Substitutions in a nanobody against a Halomonas histidine kinase

The target is a multi-sensor hybrid histidine kinase from Halomonas.

Target sequence: MTLLLESLQEFDIDTGLMYADGDQELYLEVLAMFHEQLVTEFANLPQQLSAPITDETARQVHTLKGSASSVGAKQIEAAANTIDQRIKEEASAIDATLLEKLNSAIIAAVQALNRAL

Starting nanobody, numbered sequentially along the chain: EVQLVESGGGLVQPGGSLRLSCAASGRTFGIPIMAWYRQAPGKGRELVAGILGDDLIMYADSVKGRFTISRDNAKNTLYLQMNSLRPEDTAVYYCAAREPGGRSDSVFAEERFKYWGQGTLVTVSS

Predicted structure:
Amino acid sequence: MTLLLESLQEFDIDTGLMYADGDQELYLEVLAMFHEQLVTEFANLPQQLSAPITDETARQVHTLKGSASSVGAKQIEAAANTIDQRIKEEASAIDATLLEKLNSAIIAAVQALNRAL
Amino acid sequence: EVQLVESGGGLVQPGGSLRLSCAASGRTFGIPIMAWYRQAPGKGRELVAGILGDDLIMYADSVKGRFTISRDNAKNTLYLQMNSLRPEDTAVYYCAAREPGGRSDSVFAEERFKYWGQGTLVTVSS
Repeated sequence: MTLLLESLQEFDIDTGLMYADGDQELYLEVLAMFHEQLVTEFANLPQQLSAPITDETARQVHTLKGSASSVGAKQIEAAANTIDQRIKEEASAIDATLLEKLNSAIIAAVQALNRAL
Repeated sequence: EVQLVESGGGLVQPGGSLRLSCAASGRTFGIPIMAWYRQAPGKGRELVAGILGDDLIMYADSVKGRFTISRDNAKNTLYLQMNSLRPEDTAVYYCAAREPGGRSDSVFAEERFKYWGQGTLVTVSS
């Protein structure tokens, strides 16, 4: 199935293709790997963030921020970056609006990738 | 055609470290999808760690925090740094590589890998 890049409005395709050196087949593999991470490693991350932040949860946020940046998932990257900064500032809690933004961005990205992949 | 040659295996005590290397050669420059697999005696082959591009990395749960996959594109070499080794890490370790394409949800599914090395034996025993 050929990927229709225009159908991935949730992703900054130019950023993702730059990571893949312009190779569309490689970018499709990058997106497939990110999809797997979202439905496994990161599936419960917003719920984990509503509880006391463990070292593992902090590491997951940092990893999600980096992966999202590489693939061009700008909404996920923005939410994860803000949360990552709050954790580094030792915030006692991550506000519910931020967690909802992250959760919604993950759901939207998963749905887009389900359609495209 | 791509040839993969592993090295760095050996006998080590529990808690020790080893670094595996996989030298890639042939007409492919910078194979973007590479992985380490292992096969313990009497067991199937399982993913240890995979790398896509330079820094998209996946680890098996059993090795997270102890093993580090990396690559040096200038040397066409894939590495696996193995720390805090345990007897259950005893296995033949294989380097594998593939080209992009044939879209699938399972980027590091064993059956998708076309190129395999001969393996290097790691034994963790007191």

However plausible they seem, all structures and binding effects here are computed predictions, not measurements.

In the binder's CDR1, I33 rests against the target's E29. How is binding affected by I33H?

Prediction: Negatively, and by a wide margin. No reliable bound arrangement emerges. Histidine is flatter and more polar than isoleucine, so this spot may need an aliphatic side chain. The starting nanobody remains the parent sequence, the best so far, on which each new variant is built.

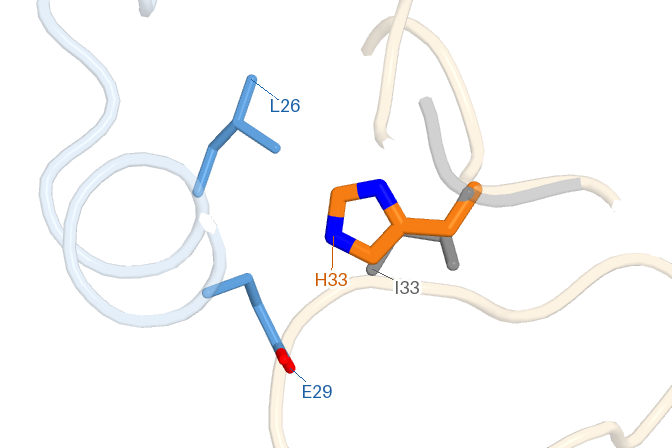
I33H near target L26 and E29, with the old side chain in gray, the new one in orange and target residues in blue. In every panel, a dashed line is a polar contact in that particular model; a bond that most other predictions lack is treated as absent in the text.

In CDR2, L56 lies against the target's Y19, V30 and M33. If you tried L56I, what outcome would you anticipate?

Prediction: A decline, with the binder's placement uncertain. The two residues are equally large, but isoleucine branches closer to the backbone and probably fits this hydrophobic patch less well.

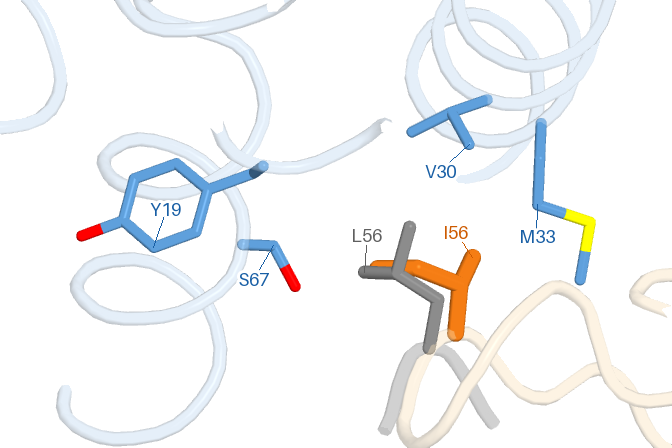
L56I beside target Y19, V30, M33 and S67.

The binder's G53 grazes target Y19, while in CDR3, P100 meets target E25 and L26, and V107 meets target A32 and M33. Does combining G53E, P100N and V107W enhance binding?

Prediction: No, it greatly reduces binding. The variant finds no convincing seat on the target. Added charge, a looser loop or a bulky ring could each be responsible.

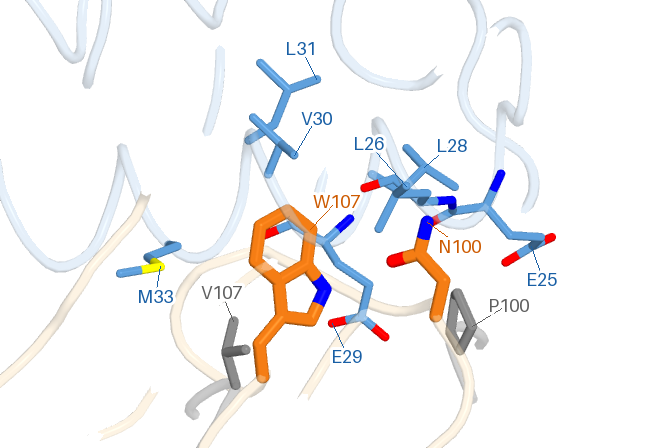
P100N and V107W with target residues including E25, L26, E29 and M33.

Assume P100E alone were introduced, replacing the proline that leans on target E25 and L26. Is binding expected to drop?

Prediction: Yes, steeply, and no dependable complex results. Glutamate would bring negative charge near the target's acidic E25 and E29, and it removes a ring that may hold CDR3 in shape.

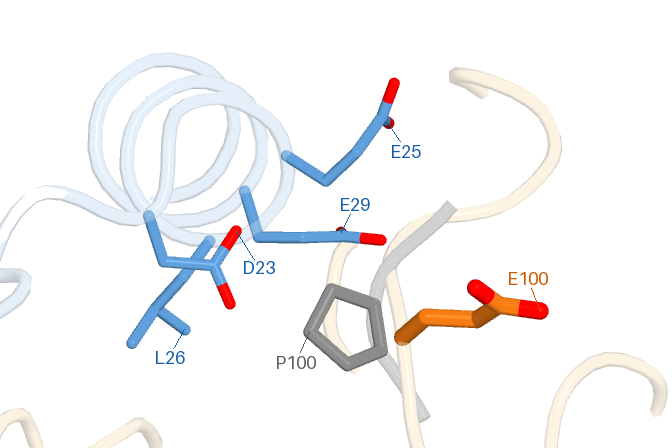
P100E near target D23, E25, L26 and E29.

The binder's P32 contacts target L26, I57 just reaches target M33 and Q37, and S104 brushes target A32. Do P32K, I57T and S104T together strengthen or weaken binding?

Prediction: They strengthen it. K32 keeps the L26 contact and forms a salt bridge with target D21, T57 makes a backbone hydrogen bond to target Q37, and T104 settles against target L28, A32 and L117. Binder G102 gains a backbone hydrogen bond to target E29, although binder L52 and V107 lose packing. The new contacts seem to outweigh the losses, but no one substitution can take the credit. All three enter the parent sequence.

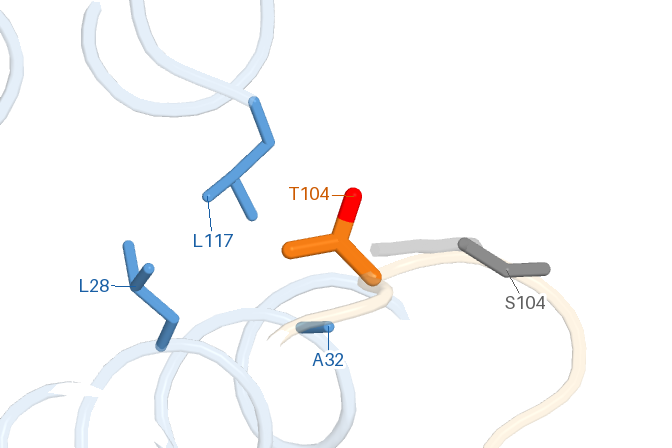
S104T with target L28, A32 and L117.

The binder's I33 now touches target L26, G53 skims target Y19 and L26, and R98 forms a salt bridge with target E29. How is binding affected by I33Y, G53V and R98K?

Prediction: Very negatively. The binder has no well-defined position. Tyrosine and valine may crowd the interface, and lysine may not reproduce arginine's reach and hydrogen bonding despite keeping its charge.

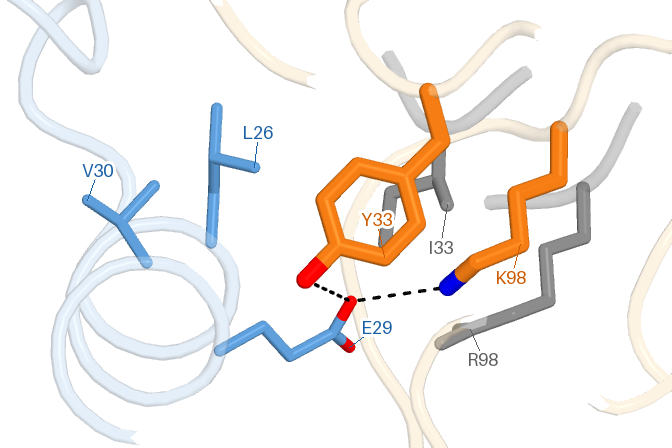
I33Y and R98K near target L26, E29 and V30.

Binder D55 hydrogen-bonds to target Y19 and S70, T57 has its backbone bond to target Q37, and T104 lies on target L28, A32 and L117. What would you anticipate from D55T, T57M and T104W?

Prediction: An improvement. T55 rests on target Y19 and makes a backbone hydrogen bond to S70. M57 keeps the Q37 bond, which needs no particular side chain, and W104 lies against target M1 and E29. Binder K32 trades target D21 for D23, binder L56 reaches target F34, and binder G102 loses its bond. Removing a charge beside a hydrophobic patch may help, though that change is not isolated. This variant becomes the parent sequence.

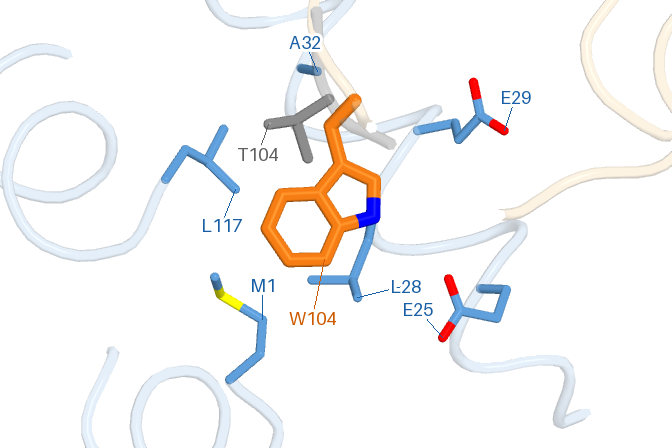
T104W among target M1, E25, L28, E29, A32 and L117.

Binder L52 covers target E29, V30 and M33. That same E29 takes a backbone hydrogen bond from binder G101 and a salt bridge from binder R112. Does the variant with L52Y, G101R and R112Y enhance binding?

Prediction: No, it reduces binding sharply. The binder shifts, putting Y52 against target Y19 and V30, while R101 and Y112 make no lasting contact and K32 loses its salt bridge. Giving up these polar links to E29 is a likely cause, perhaps compounded by the larger ring at 52.

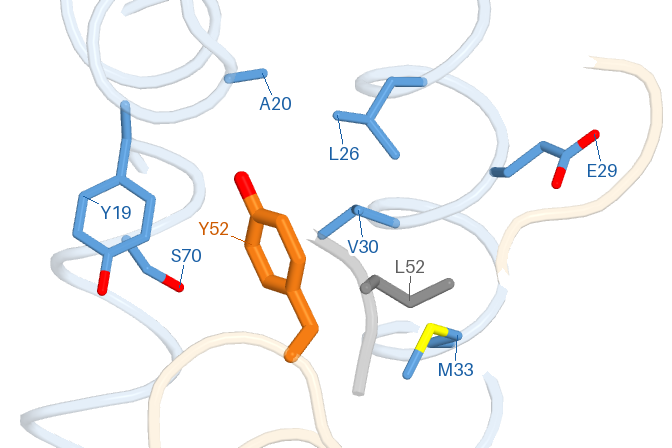
L52Y with target residues including Y19, E29, V30 and M33.

Binder K32 pairs with target D23 and touches L26, L52 sits on target E29, V30 and M33, and T55 meets target Y19 and S70. Assume K32F, L52F and T55I were introduced. Is binding expected to drop?

Prediction: Yes, a long way. Without a trustworthy model of the complex, contacts cannot show which substitution is responsible. The lost charge at 32 and the added bulk at 52 are both candidates.

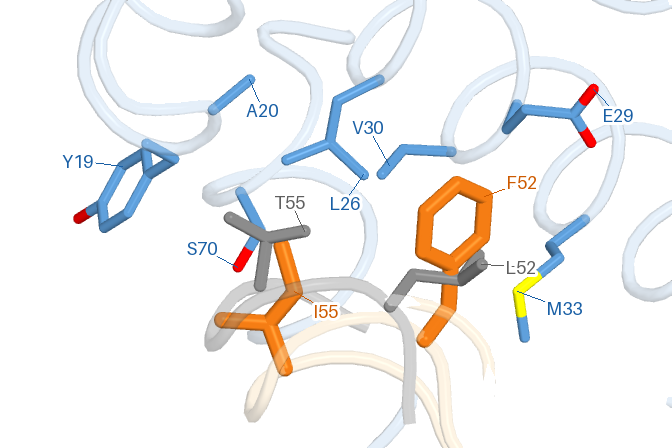
L52F and T55I near target Y19, L26, V30, M33 and S70.

Return to binder P100, still against target E25 and L26. Does P100R strengthen or weaken binding?

Prediction: It weakens it severely, leaving no clear binding mode. A positive charge might seem ideal beside these acidic residues, yet arginine and glutamate both fare badly. Proline's compact shape and backbone restraint probably matter more than charge.

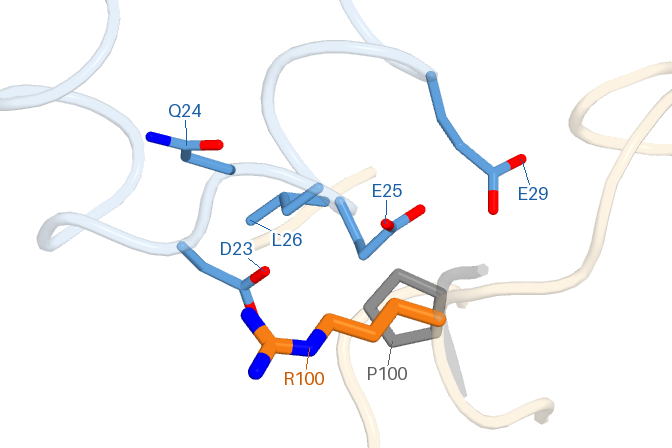
P100R near target D23, Q24, E25, L26 and E29.

The binder's W104 lies against target M1 and E29. How is binding affected by W104S?

Prediction: It isn't, really. Serine makes no consistent contact with the target, so the tryptophan's packing apparently adds little. The parent sequence keeps W104.

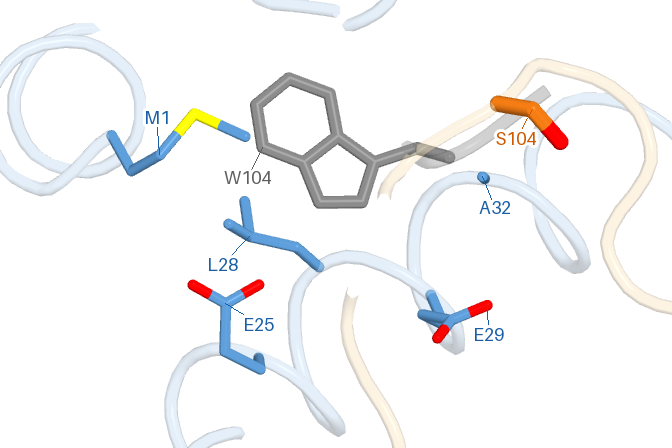
W104S with target M1, E25, L28, E29 and A32.

Binder T55 touches target Y19 and has a backbone hydrogen bond to target S70. If you tried T55I alone, what would you anticipate?

Prediction: An improvement. I55 nestles among target Y19, A20, L26, V30 and S70. Isoleucine keeps threonine's branching but replaces its hydroxyl with an ethyl group, which likely fills this largely nonpolar site better. The earlier decline with K32F and L52F therefore probably involves one or both of those substitutions. I55 joins the parent sequence.

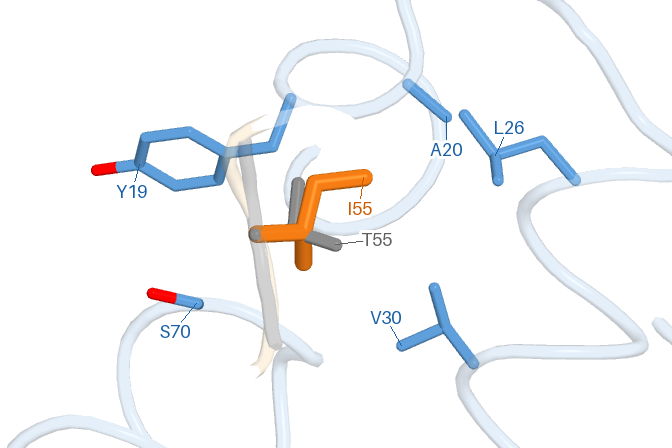
T55I among target Y19, A20, L26, V30 and S70.

Binder L56 now contacts target V30, M33, F34 and S67, G101 bonds through its backbone to target E29, and W104 touches target M1. Does combining L56V, G101H and W104F enhance binding?

Prediction: No, it reduces binding. H101 keeps the backbone bond, G102 adds another to E29, and F104 finds target L31, A32, H35 and L117. The shorter V56, however, scarcely reaches the target. Packing gained at 104 may be unable to repay packing lost at 56.

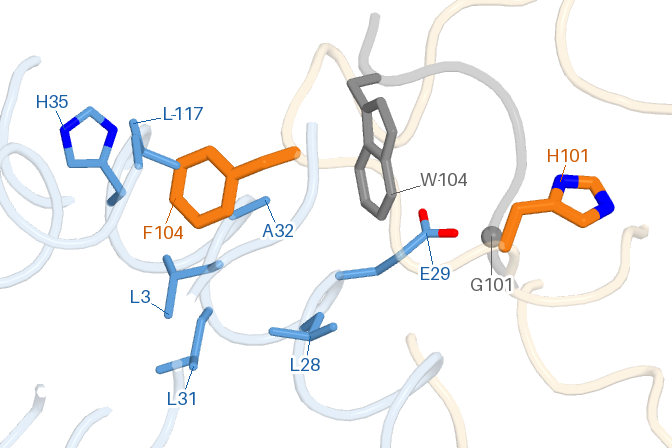
W104F and G101H with target residues including E29, L31, A32, H35 and L117.

Assume L56K were introduced, where the leucine meets target V30, M33, F34 and S67. Is binding expected to drop?

Prediction: Yes, heavily. K56 still touches M33 and hydrogen-bonds to target Q37 and S67, but leaves V30 and F34. Binder I55 loses target S70, M57 loses its bond to Q37, and a salt bridge from framework K64 to target E41 disappears. Since isoleucine also falls short, this site seems to need both leucine's hydrophobicity and its shape.

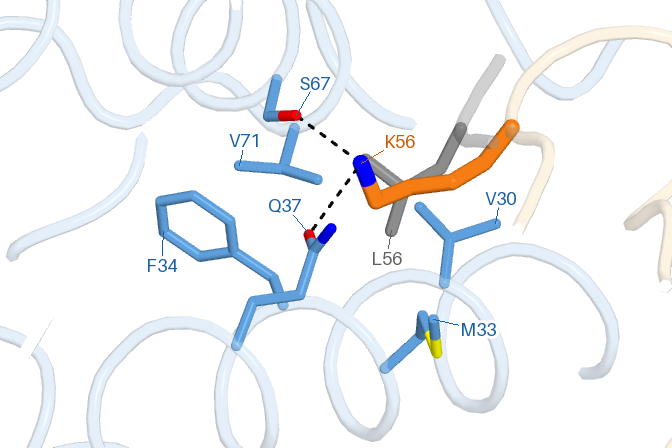
L56K among target V30, M33, F34, Q37, S67 and V71.

In the current parent sequence, K32 rests on target L26. Does K32P, restoring the starting residue, strengthen or weaken binding?

Prediction: It weakens it greatly, and the binder cannot be placed reliably. Proline touches L26 in the starting nanobody too, so the contacts do not explain the size of the loss. Lysine may offer flexibility or attraction to the target's nearby D21 and D23.

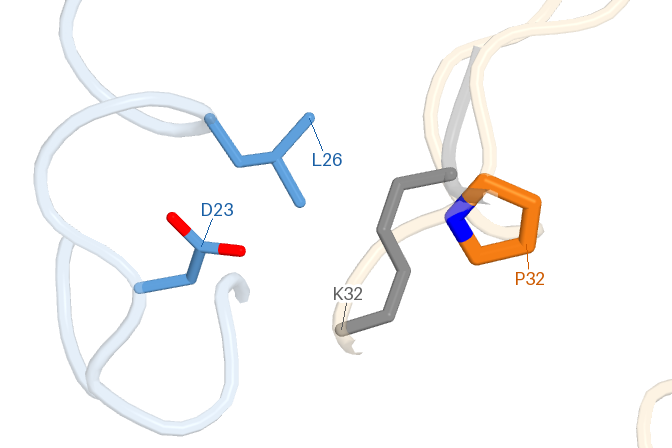
K32P beside target D23 and L26.

Binder I33 touches target L26 and E29, I55 sits among target Y19, A20, L26, V30 and S70, and R112 pairs with target E29. How is binding affected by I33Y, I55W and R112T?

Prediction: Negatively, and strongly so. No credible complex emerges. The large rings may overfill sites suited to isoleucine, and threonine cannot form the salt bridge, but these effects cannot be separated.

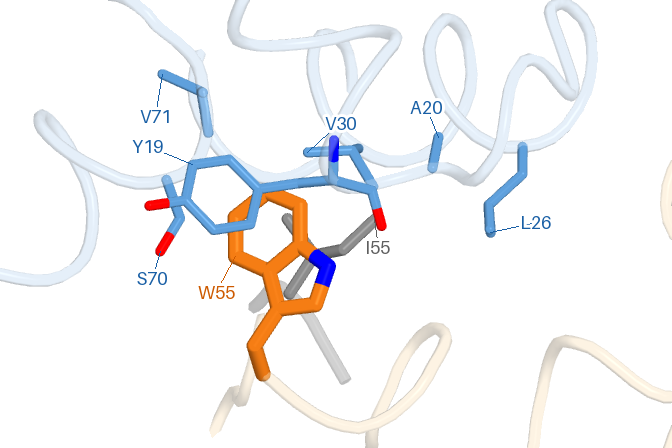
I55W with target Y19, A20, L26, V30, S70 and V71.

Binder I55 occupies that same site by target Y19, P100 leans on target E25 and L26, and G101 bonds to target E29. What would you anticipate from I55P, P100E and G101E?

Prediction: A large decline, with no settled way of docking. P100E is already very damaging alone in an earlier parent sequence, so this says little about the other two substitutions.

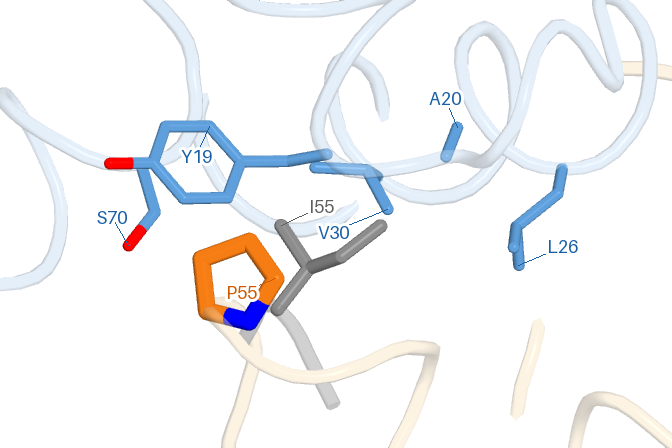
I55P near target Y19, A20, L26, V30 and S70.

The best design overall is the variant made by the single T55I substitution. It differs from the start by P32K, D55I, I57M and S104W, ranks far higher in predicted binding, and has a confidently modelled interface.

Final sequence: EVQLVESGGGLVQPGGSLRLSCAASGRTFGIKIMAWYRQAPGKGRELVAGILGDILMMYADSVKGRFTISRDNAKNTLYLQMNSLRPEDTAVYYCAAREPGGRWDSVFAEERFKYWGQGTLVTVSS

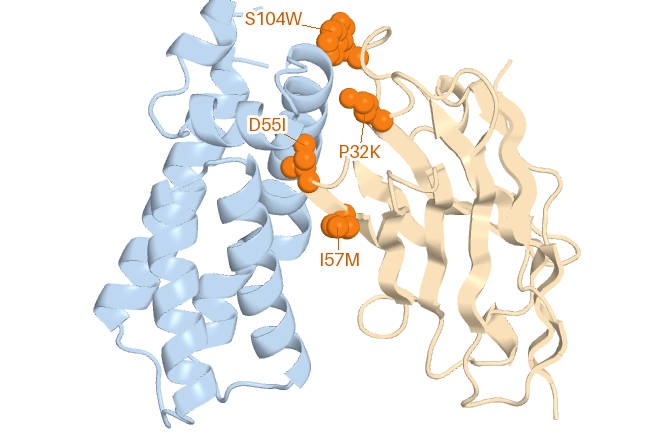
The whole final complex, with the target in pale blue, the binder in pale orange and side chains that differ from the start as orange spheres.

So what does this target want from a binder? The predictions favor aliphatic side chains in CDR2 against the helical surface formed by target Y19, A20, L26, V30, M33 and F34: isoleucine at 55, leucine at 56 and, on less direct evidence, leucine at 52. Binder M58, V107 and F108 add packing around target M33. The favored designs also hold target E29 with salt bridges from R98 and R112 and a backbone hydrogen bond from G101, although those positions are only varied in combinations.

Around target L26, the predictions favor lysine at binder position 32, isoleucine at 33 and proline at 100. Position 57 bonds to target Q37 through the backbone with either threonine or methionine, and 104 does about as well with serine as with tryptophan. The models argue against charge or altered branching at 56, either charge at 100, proline at 32 and histidine at 33, and more tentatively against aromatic bulk at 33, 52 or 55 and the loss of the arginines facing E29.